# Reading an antibody interface on a putative quinol monooxygenase

An aspartate sits among helical methionines and arginines on the target, a putative quinol monooxygenase from Maridesulfovibrio sp., and the loops of an antibody Fv gather around it. Every structure and binding outcome here comes from computation, not measurement.

Target sequence: MTARIKAKSGCVDELRARLEKSVGGCAGQEGLLIYYLHQDKDDPALFMVYGHFSSEASYRMHMDSELLRKTYDDIVGLVESLPEVKFWTMLEKTGV

Starting Fv: VH: EVQLVESGGGLVQPGGSLRLSCAASGFTDKHPPMNWVRQAPGKGLEWVSYINSLWGITYYADSVKGRFTISRDNAKNSLYLQMNSLRAEDTAVYYCARNGRYRVNGGEYFTIEYWGQGTLVTVSS VL: DIVMTQSPLSLPVTPGEPASISCRSSQSLRTEYGIDLLDWYLQKPGQSPQLLIYLASNRLSGVPDRFSGSGSGTDFTLKISRVEAEDVGVYYCMQHEDLYTFGQGTRLEIK

H: and L: mark the antibody's heavy and light chains, each numbered sequentially; unprefixed residues are the target's. Each design is compared with the best so far, called the reference.

## 1. L:Tyr33Lys/L:Leu99Ser

Is the antibody predicted to attach better after L:Tyr33Lys/L:Leu99Ser? Yes, it attaches better in the model.

In CDR-L1, L:Lys33 packs against Glu30 as the tyrosine did and adds a hydrogen bond from its own backbone. Its positive charge may suit this acidic loop. In CDR-L3, L:Ser99 preserves a backbone bond to Glu56. Neither mutation can be credited alone, and both enter the reference.

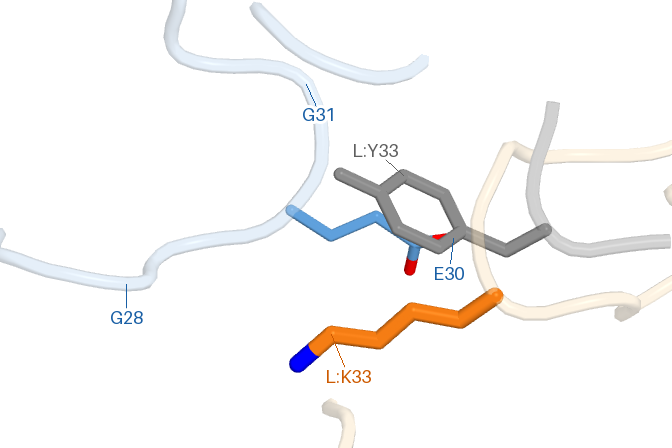
L:Tyr33Lys beside Gly28, Glu30 and Gly31, with the old side chain gray, the new one orange and target residues blue. Each close-up shows one of several predicted models, with close polar atoms joined by dashes; only those that persist from model to model count as bonds in the text.

## 2. L:Glu32Asp/L:Glu97Asp

If L:Glu32Asp/L:Glu97Asp were the only difference from the reference, would predicted binding remain the same? Yes, roughly the same.

The shorter acids give up hydrogen bonds, L:Asp32 to the Gly31 backbone and L:Asp97 to Ser55. Both seem dispensable here, and the main-chain bond between L:97 and Ala57 survives. The reference stands.

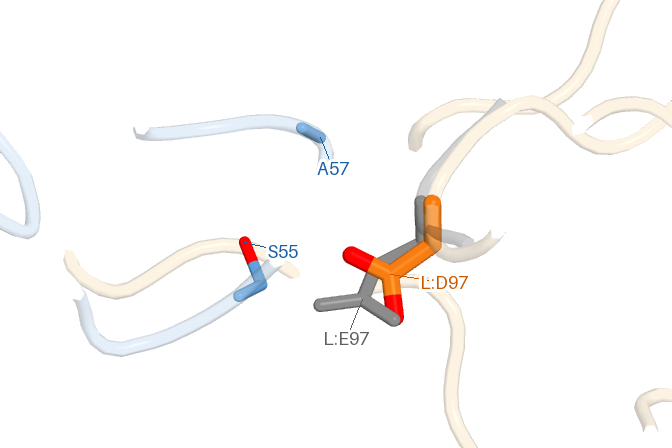
L:Glu97Asp with Ser55 and Ala57.

## 3. H:Ile57Pro/L:Thr31Asn

Is H:Ile57Pro/L:Thr31Asn predicted to enhance affinity, reduce it or be neutral? Computed affinity is reduced.

H:Ile57 in CDR-H2 rests on Val85, whereas proline only grazes Tyr59 and Met63. L:Asn31 still bonds to Glu30, but L:Lys33 loses its backbone bond there. Proline's rigid backbone may be to blame, though either mutation could contribute. Both are dropped.

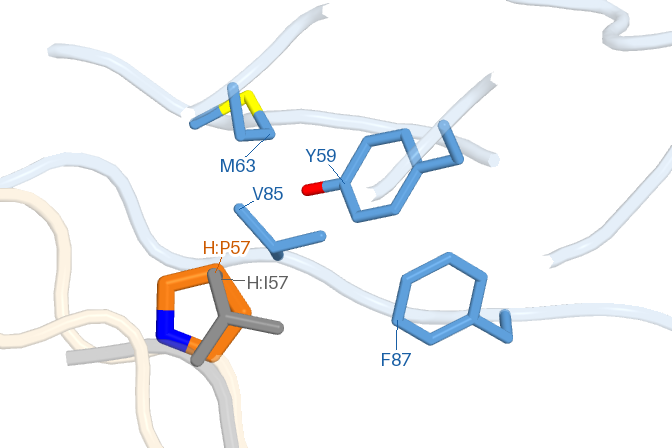
H:Ile57Pro with Tyr59, Met63, Val85 and Phe87.

## 4. L:His96Trp/L:Asp98Glu

Does L:His96Trp/L:Asp98Glu leave predicted affinity unchanged? No, it increases.

L:Trp96 keeps the histidine's backbone bond to Arg60 and lays its larger ring against Ala57 and Met61, plausibly covering nonpolar helix surface. L:Glu98 remains near the like-charged Glu56, but now bonds to its backbone and packs against it and Ser55. L:Tyr100 also settles on Arg60. This becomes the reference.

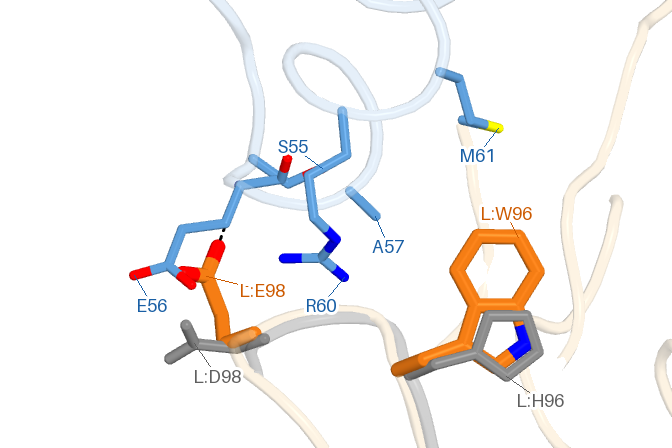
L:His96Trp/L:Asp98Glu with Ser55, Glu56, Ala57, Arg60 and Met61.

## 5. H:Tyr109Phe/L:Leu37Phe

Does the model have the antibody attaching better after H:Tyr109Phe/L:Leu37Phe? No, predicted binding is about as before.

Without its hydroxyl, H:109 in CDR-H3 cannot bond to Glu30, but the ring packs on Glu30 and Met61. L:Phe37 leans on Ala57, which leucine scarcely reached. Added packing may offset lost polar contact. Neither mutation is kept.

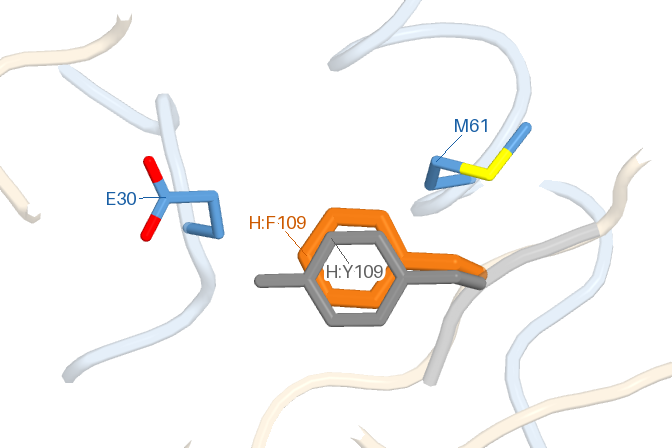
H:Tyr109Phe with Glu30 and Met61.

## 6. L:Glu97Asp/L:Glu98Asp

With L:Glu97Asp/L:Glu98Asp as the only change, would computed binding stay the same? Yes, approximately.

Both residues withdraw from Ser55, and L:Asp98 loses its packing and hydrogen bond with Glu56. Since this reverses the L:98 mutation without evident cost, L:Trp96 is the likelier source of design 4's gain. The reference is unchanged.

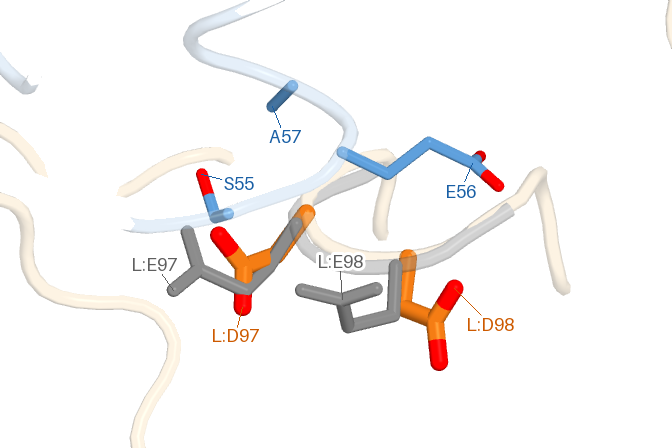
L:Glu97Asp/L:Glu98Asp with Ser55, Glu56 and Ala57.

## 7. H:Phe110Glu/L:Glu98Gln

Would you class H:Phe110Glu/L:Glu98Gln as enhancing, reducing or neutral for predicted affinity? Neutral, in the model.

H:Phe110 packs on Met61 and Asp64; glutamate leaves Met61 and brings negative charge beside Asp64. L:Gln98 removes a like-charge pairing with Glu56 but hardly contacts it. The effects may cancel, although the contacts do not settle this. The reference stays.

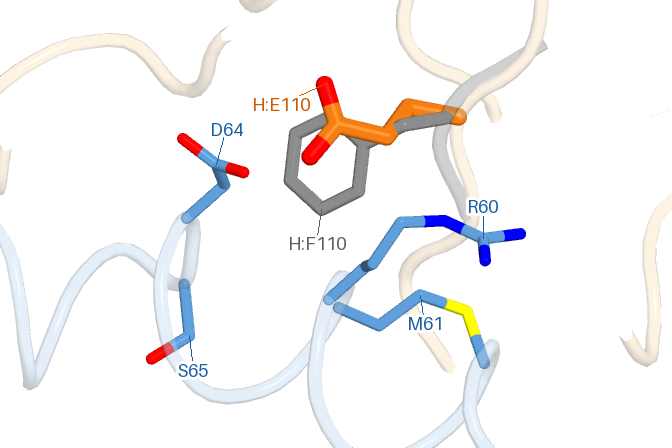
H:Phe110Glu with Arg60, Met61, Asp64 and Ser65.

## 8. H:Pro33Ala/L:Ile35Lys

Is computed affinity the same after H:Pro33Ala/L:Ile35Lys? No, it rises.

H:Ala33 in CDR-H1 gives up most of proline's contact with Asp64. L:Lys35 just brushes Glu30, where isoleucine had no lasting contact. Elsewhere, H:Asp29 forms a salt bridge with Arg69. The mutated residues' contacts explain little, so loop adjustment or longer-range attraction may be responsible. Both mutations carry forward.

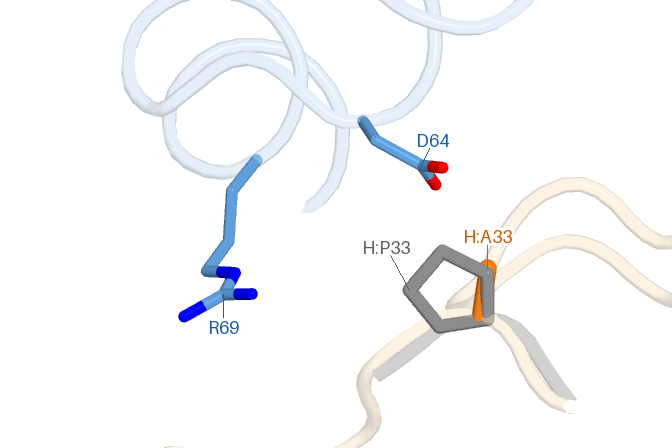
H:Pro33Ala with Asp64 and Arg69.

## 9. H:Asp29Ser/H:Lys30Gly

Is attachment expected to improve with H:Asp29Ser/H:Lys30Gly? No, the prediction is about as before.

H:Ser29 loses the salt bridge to Arg69, and H:Gly30 loses lysine's backbone bond to it. These links appear to add little, perhaps because water competes for them. The reference holds.

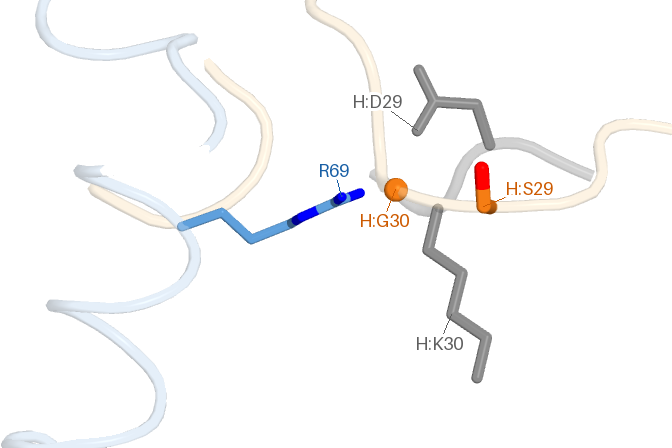
H:Asp29Ser/H:Lys30Gly with Arg69.

## 10. L:Glu32Asp/L:Glu97Asp

If the current reference differed only by L:Glu32Asp/L:Glu97Asp, would predicted binding remain the same? No, it would decrease.

L:Glu32 now bonds to Ser54 and, through its backbone, to Glu30; aspartate does neither. L:Asp97 gains a bond to Ser55, while H:Ser53 lets go of Asp64. The same pair was neutral in design 2, so its effect evidently depends on the surrounding sequence. It is discarded.

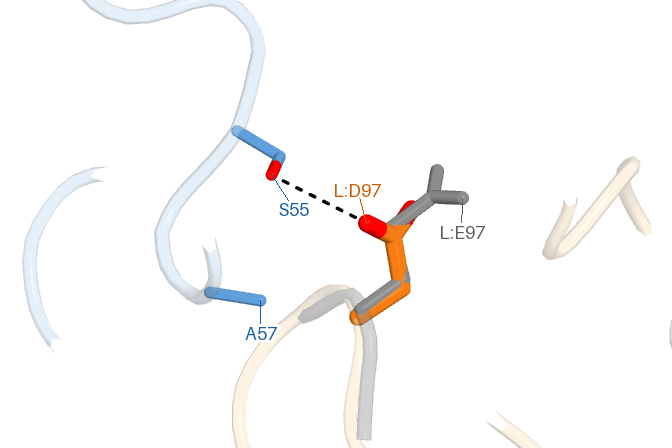
L:Glu97Asp with Ser55 and Ala57.

## 11. H:Asp29Ser/H:Leu54Met

Does H:Asp29Ser/H:Leu54Met count as enhancing, reducing or neutral for modelled affinity? It is predicted to be neutral.

The Arg69 salt bridge goes again. H:Met54 retains leucine's packing on Tyr72 but not on Arg69, and neighboring H:Trp55 shifts its hydrogen bond from the Met63 backbone to that of Leu68. Another sizeable hydrophobic residue seems adequate here. Neither mutation is adopted.

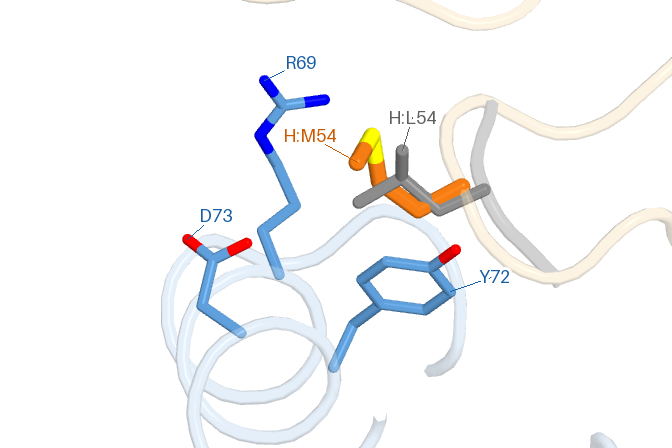
H:Leu54Met with Arg69, Tyr72 and Asp73.

## 12. H:Leu54Val/H:Trp55Val

Does H:Leu54Val/H:Trp55Val leave predicted affinity intact? No, it drops.

H:Val54 still packs on Arg69 and Tyr72. H:Trp55, however, spans Met63, Leu68, Thr71, Tyr72, Ile75 and Pro83, while valine reaches only Met63 and Tyr72 and has no side-chain hydrogen bond donor. Underfilling this hydrophobic pocket is the likely cause, though H:Asp29 and H:Lys30 also release Arg69. The reference is retained.

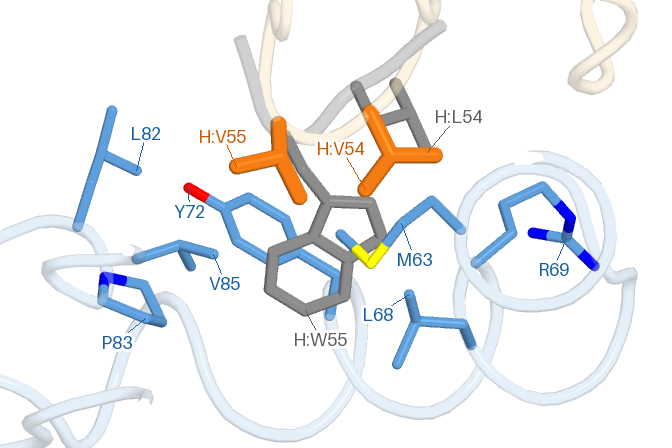
H:Leu54Val/H:Trp55Val with Met63, Leu68, Arg69, Tyr72, Leu82, Pro83 and Val85.

## 13. H:Asp29Phe/H:Gly107Gln

After H:Asp29Phe/H:Gly107Gln, is the antibody predicted to attach better? Yes, modelled attachment improves.

H:Gln107 in CDR-H3 bonds to the backbones of Gly28 and Glu30, where glycine made no stable contact. H:Phe29 abandons the Arg69 salt bridge without a lasting replacement, and H:Ser53 releases Asp64. Glutamine's long, polar side chain is the plausible contributor, but it is not tested alone. Both join the reference.

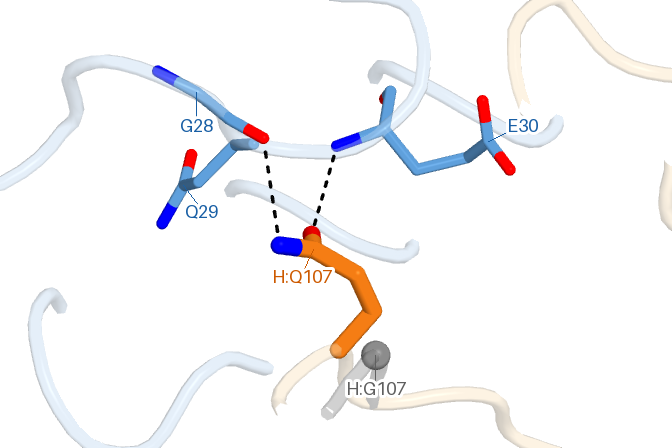
H:Gly107Gln with Gly28, Gln29 and Glu30.

## 14. H:Pro32His/L:Glu32Asp

Were H:Pro32His/L:Glu32Asp the sole difference, would expected binding stay the same? Yes, about the same.

H:32 has no persistent target contact as either residue. L:Asp32 loses the backbone bond to Glu30 and the packing on Ser54, so the longer acid is apparently not always needed. The reference remains.

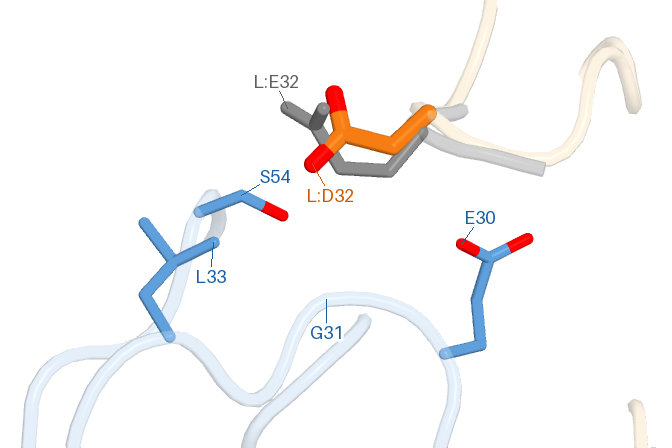
L:Glu32Asp with Glu30, Gly31, Leu33 and Ser54.

## 15. H:His31Asp/L:Asn58Tyr

Should H:His31Asp/L:Asn58Tyr enhance affinity, reduce it or be neutral, according to the model? It is computed to be neutral.

H:Asp31 trades histidine's packing on Arg69 for a salt bridge, while H:Arg101 loses its bridge to Glu66. L:58 in CDR-L2 stays clear of the target. Pairing a charge with Arg69 brings no evident net benefit, and neither mutation is retained.

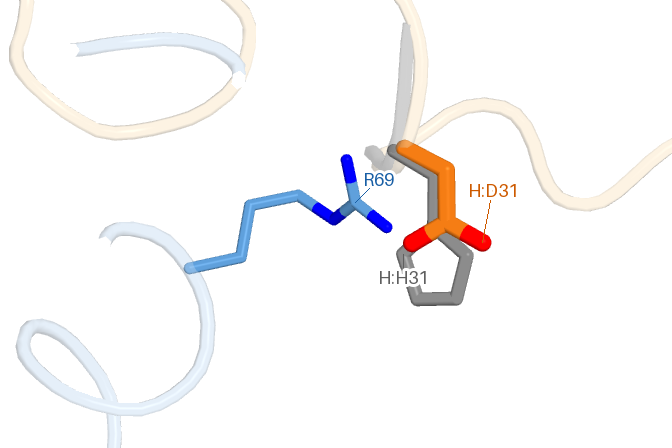
H:His31Asp with Arg69.

## 16. H:Tyr59Asn/H:Phe110Lys

Is modelled affinity preserved with H:Tyr59Asn/H:Phe110Lys? No, it falls sharply.

H:Tyr59 lies against Glu56 and Arg60; asparagine offers only a hydrogen bond to Glu56. H:Lys110 leaves Met61, though it packs on Asp64 and bonds to its backbone. Design 7 tolerates losing H:Phe110, which points toward the missing tyrosine, but lysine or the combined loss of aromatic rings could also matter. Both are set aside.

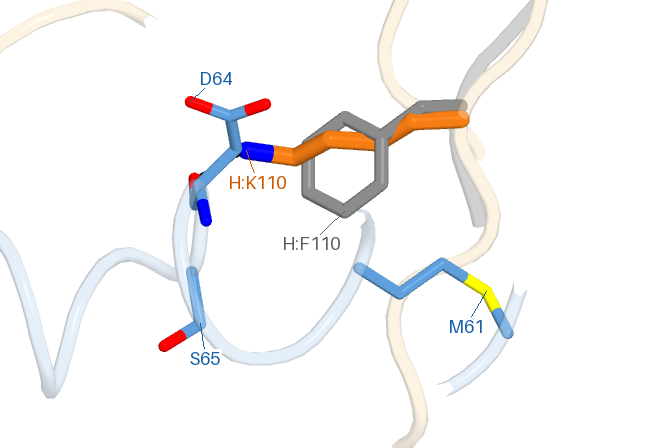
H:Phe110Lys with Met61, Asp64 and Ser65.

## 17. H:Ile57Thr/H:Arg103His

Does H:Ile57Thr/H:Arg103His make the antibody attach better in the prediction? No, it is modelled to attach about as before.

H:Thr57 keeps little of isoleucine's packing on the target's Tyr59, and both H:103 and H:Arg101 lose their salt bridges to Glu66. These contacts seem optional, suggesting that design 3 suffers from more than lost packing at H:57. The reference is kept.

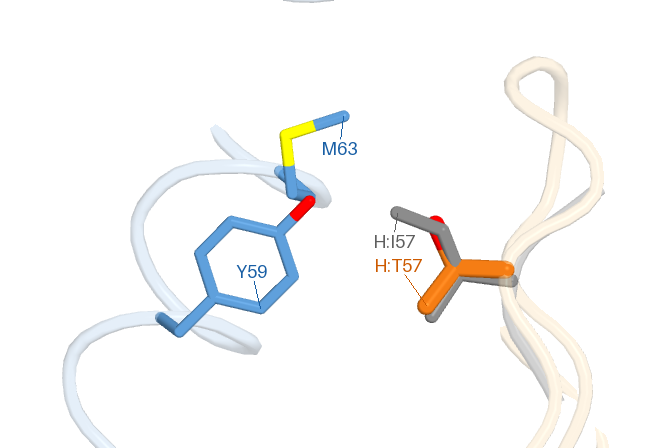
H:Ile57Thr with Tyr59 and Met63.

## What this target wants from a binder

Design 13 is the overall best, with a confidently modelled interface and far better predicted binding than the start. It carries H:Asp29Phe/H:Pro33Ala/H:Gly107Gln and L:Tyr33Lys/L:Ile35Lys/L:His96Trp/L:Asp98Glu/L:Leu99Ser.

Final Fv: VH: EVQLVESGGGLVQPGGSLRLSCAASGFTFKHPAMNWVRQAPGKGLEWVSYINSLWGITYYADSVKGRFTISRDNAKNSLYLQMNSLRAEDTAVYYCARNGRYRVNGQEYFTIEYWGQGTLVTVSS VL: DIVMTQSPLSLPVTPGEPASISCRSSQSLRTEKGKDLLDWYLQKPGQSPQLLIYLASNRLSGVPDRFSGSGSGTDFTLKISRVEAEDVGVYYCMQWEESYTFGQGTRLEIK

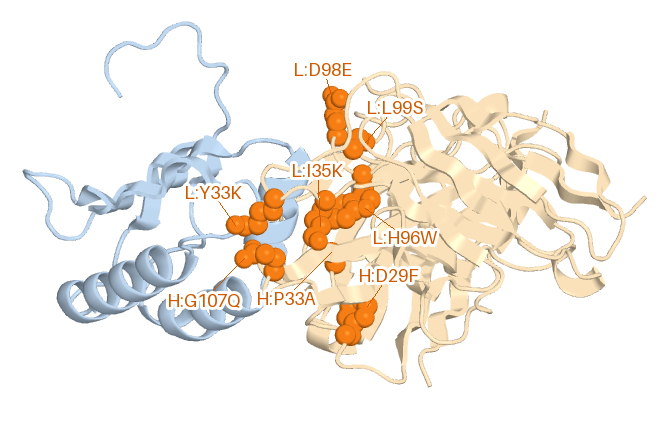
The final complex, with the target pale blue, the antibody pale orange and side chains differing from the start as orange spheres.

The predictions favor large aromatics over the helices: H:Trp55 in the pocket around Met63, Leu68 and Tyr72, H:Tyr59 against Glu56 and Arg60, and L:Trp96 over Ala57 and Met61. At H:54, leucine or methionine serves against Tyr72. H:Tyr50 and H:Asn52 hydrogen-bond to Asp64, though neither is varied.

Along the loop from Gly28 to Glu30, they favor long side chains that donate hydrogen bonds, as at H:Gln107 and L:Lys33. Salt bridges to Arg69 and Glu66 appear to matter little.

They disfavor shrinking H:54 and H:55 together and, most strongly, replacing H:Tyr59 and H:Phe110 together with polar residues. Proline at H:57 and shortening both L:Glu32 and L:Glu97 also look risky. Because the mutations come in pairs, each single-residue preference remains an inference.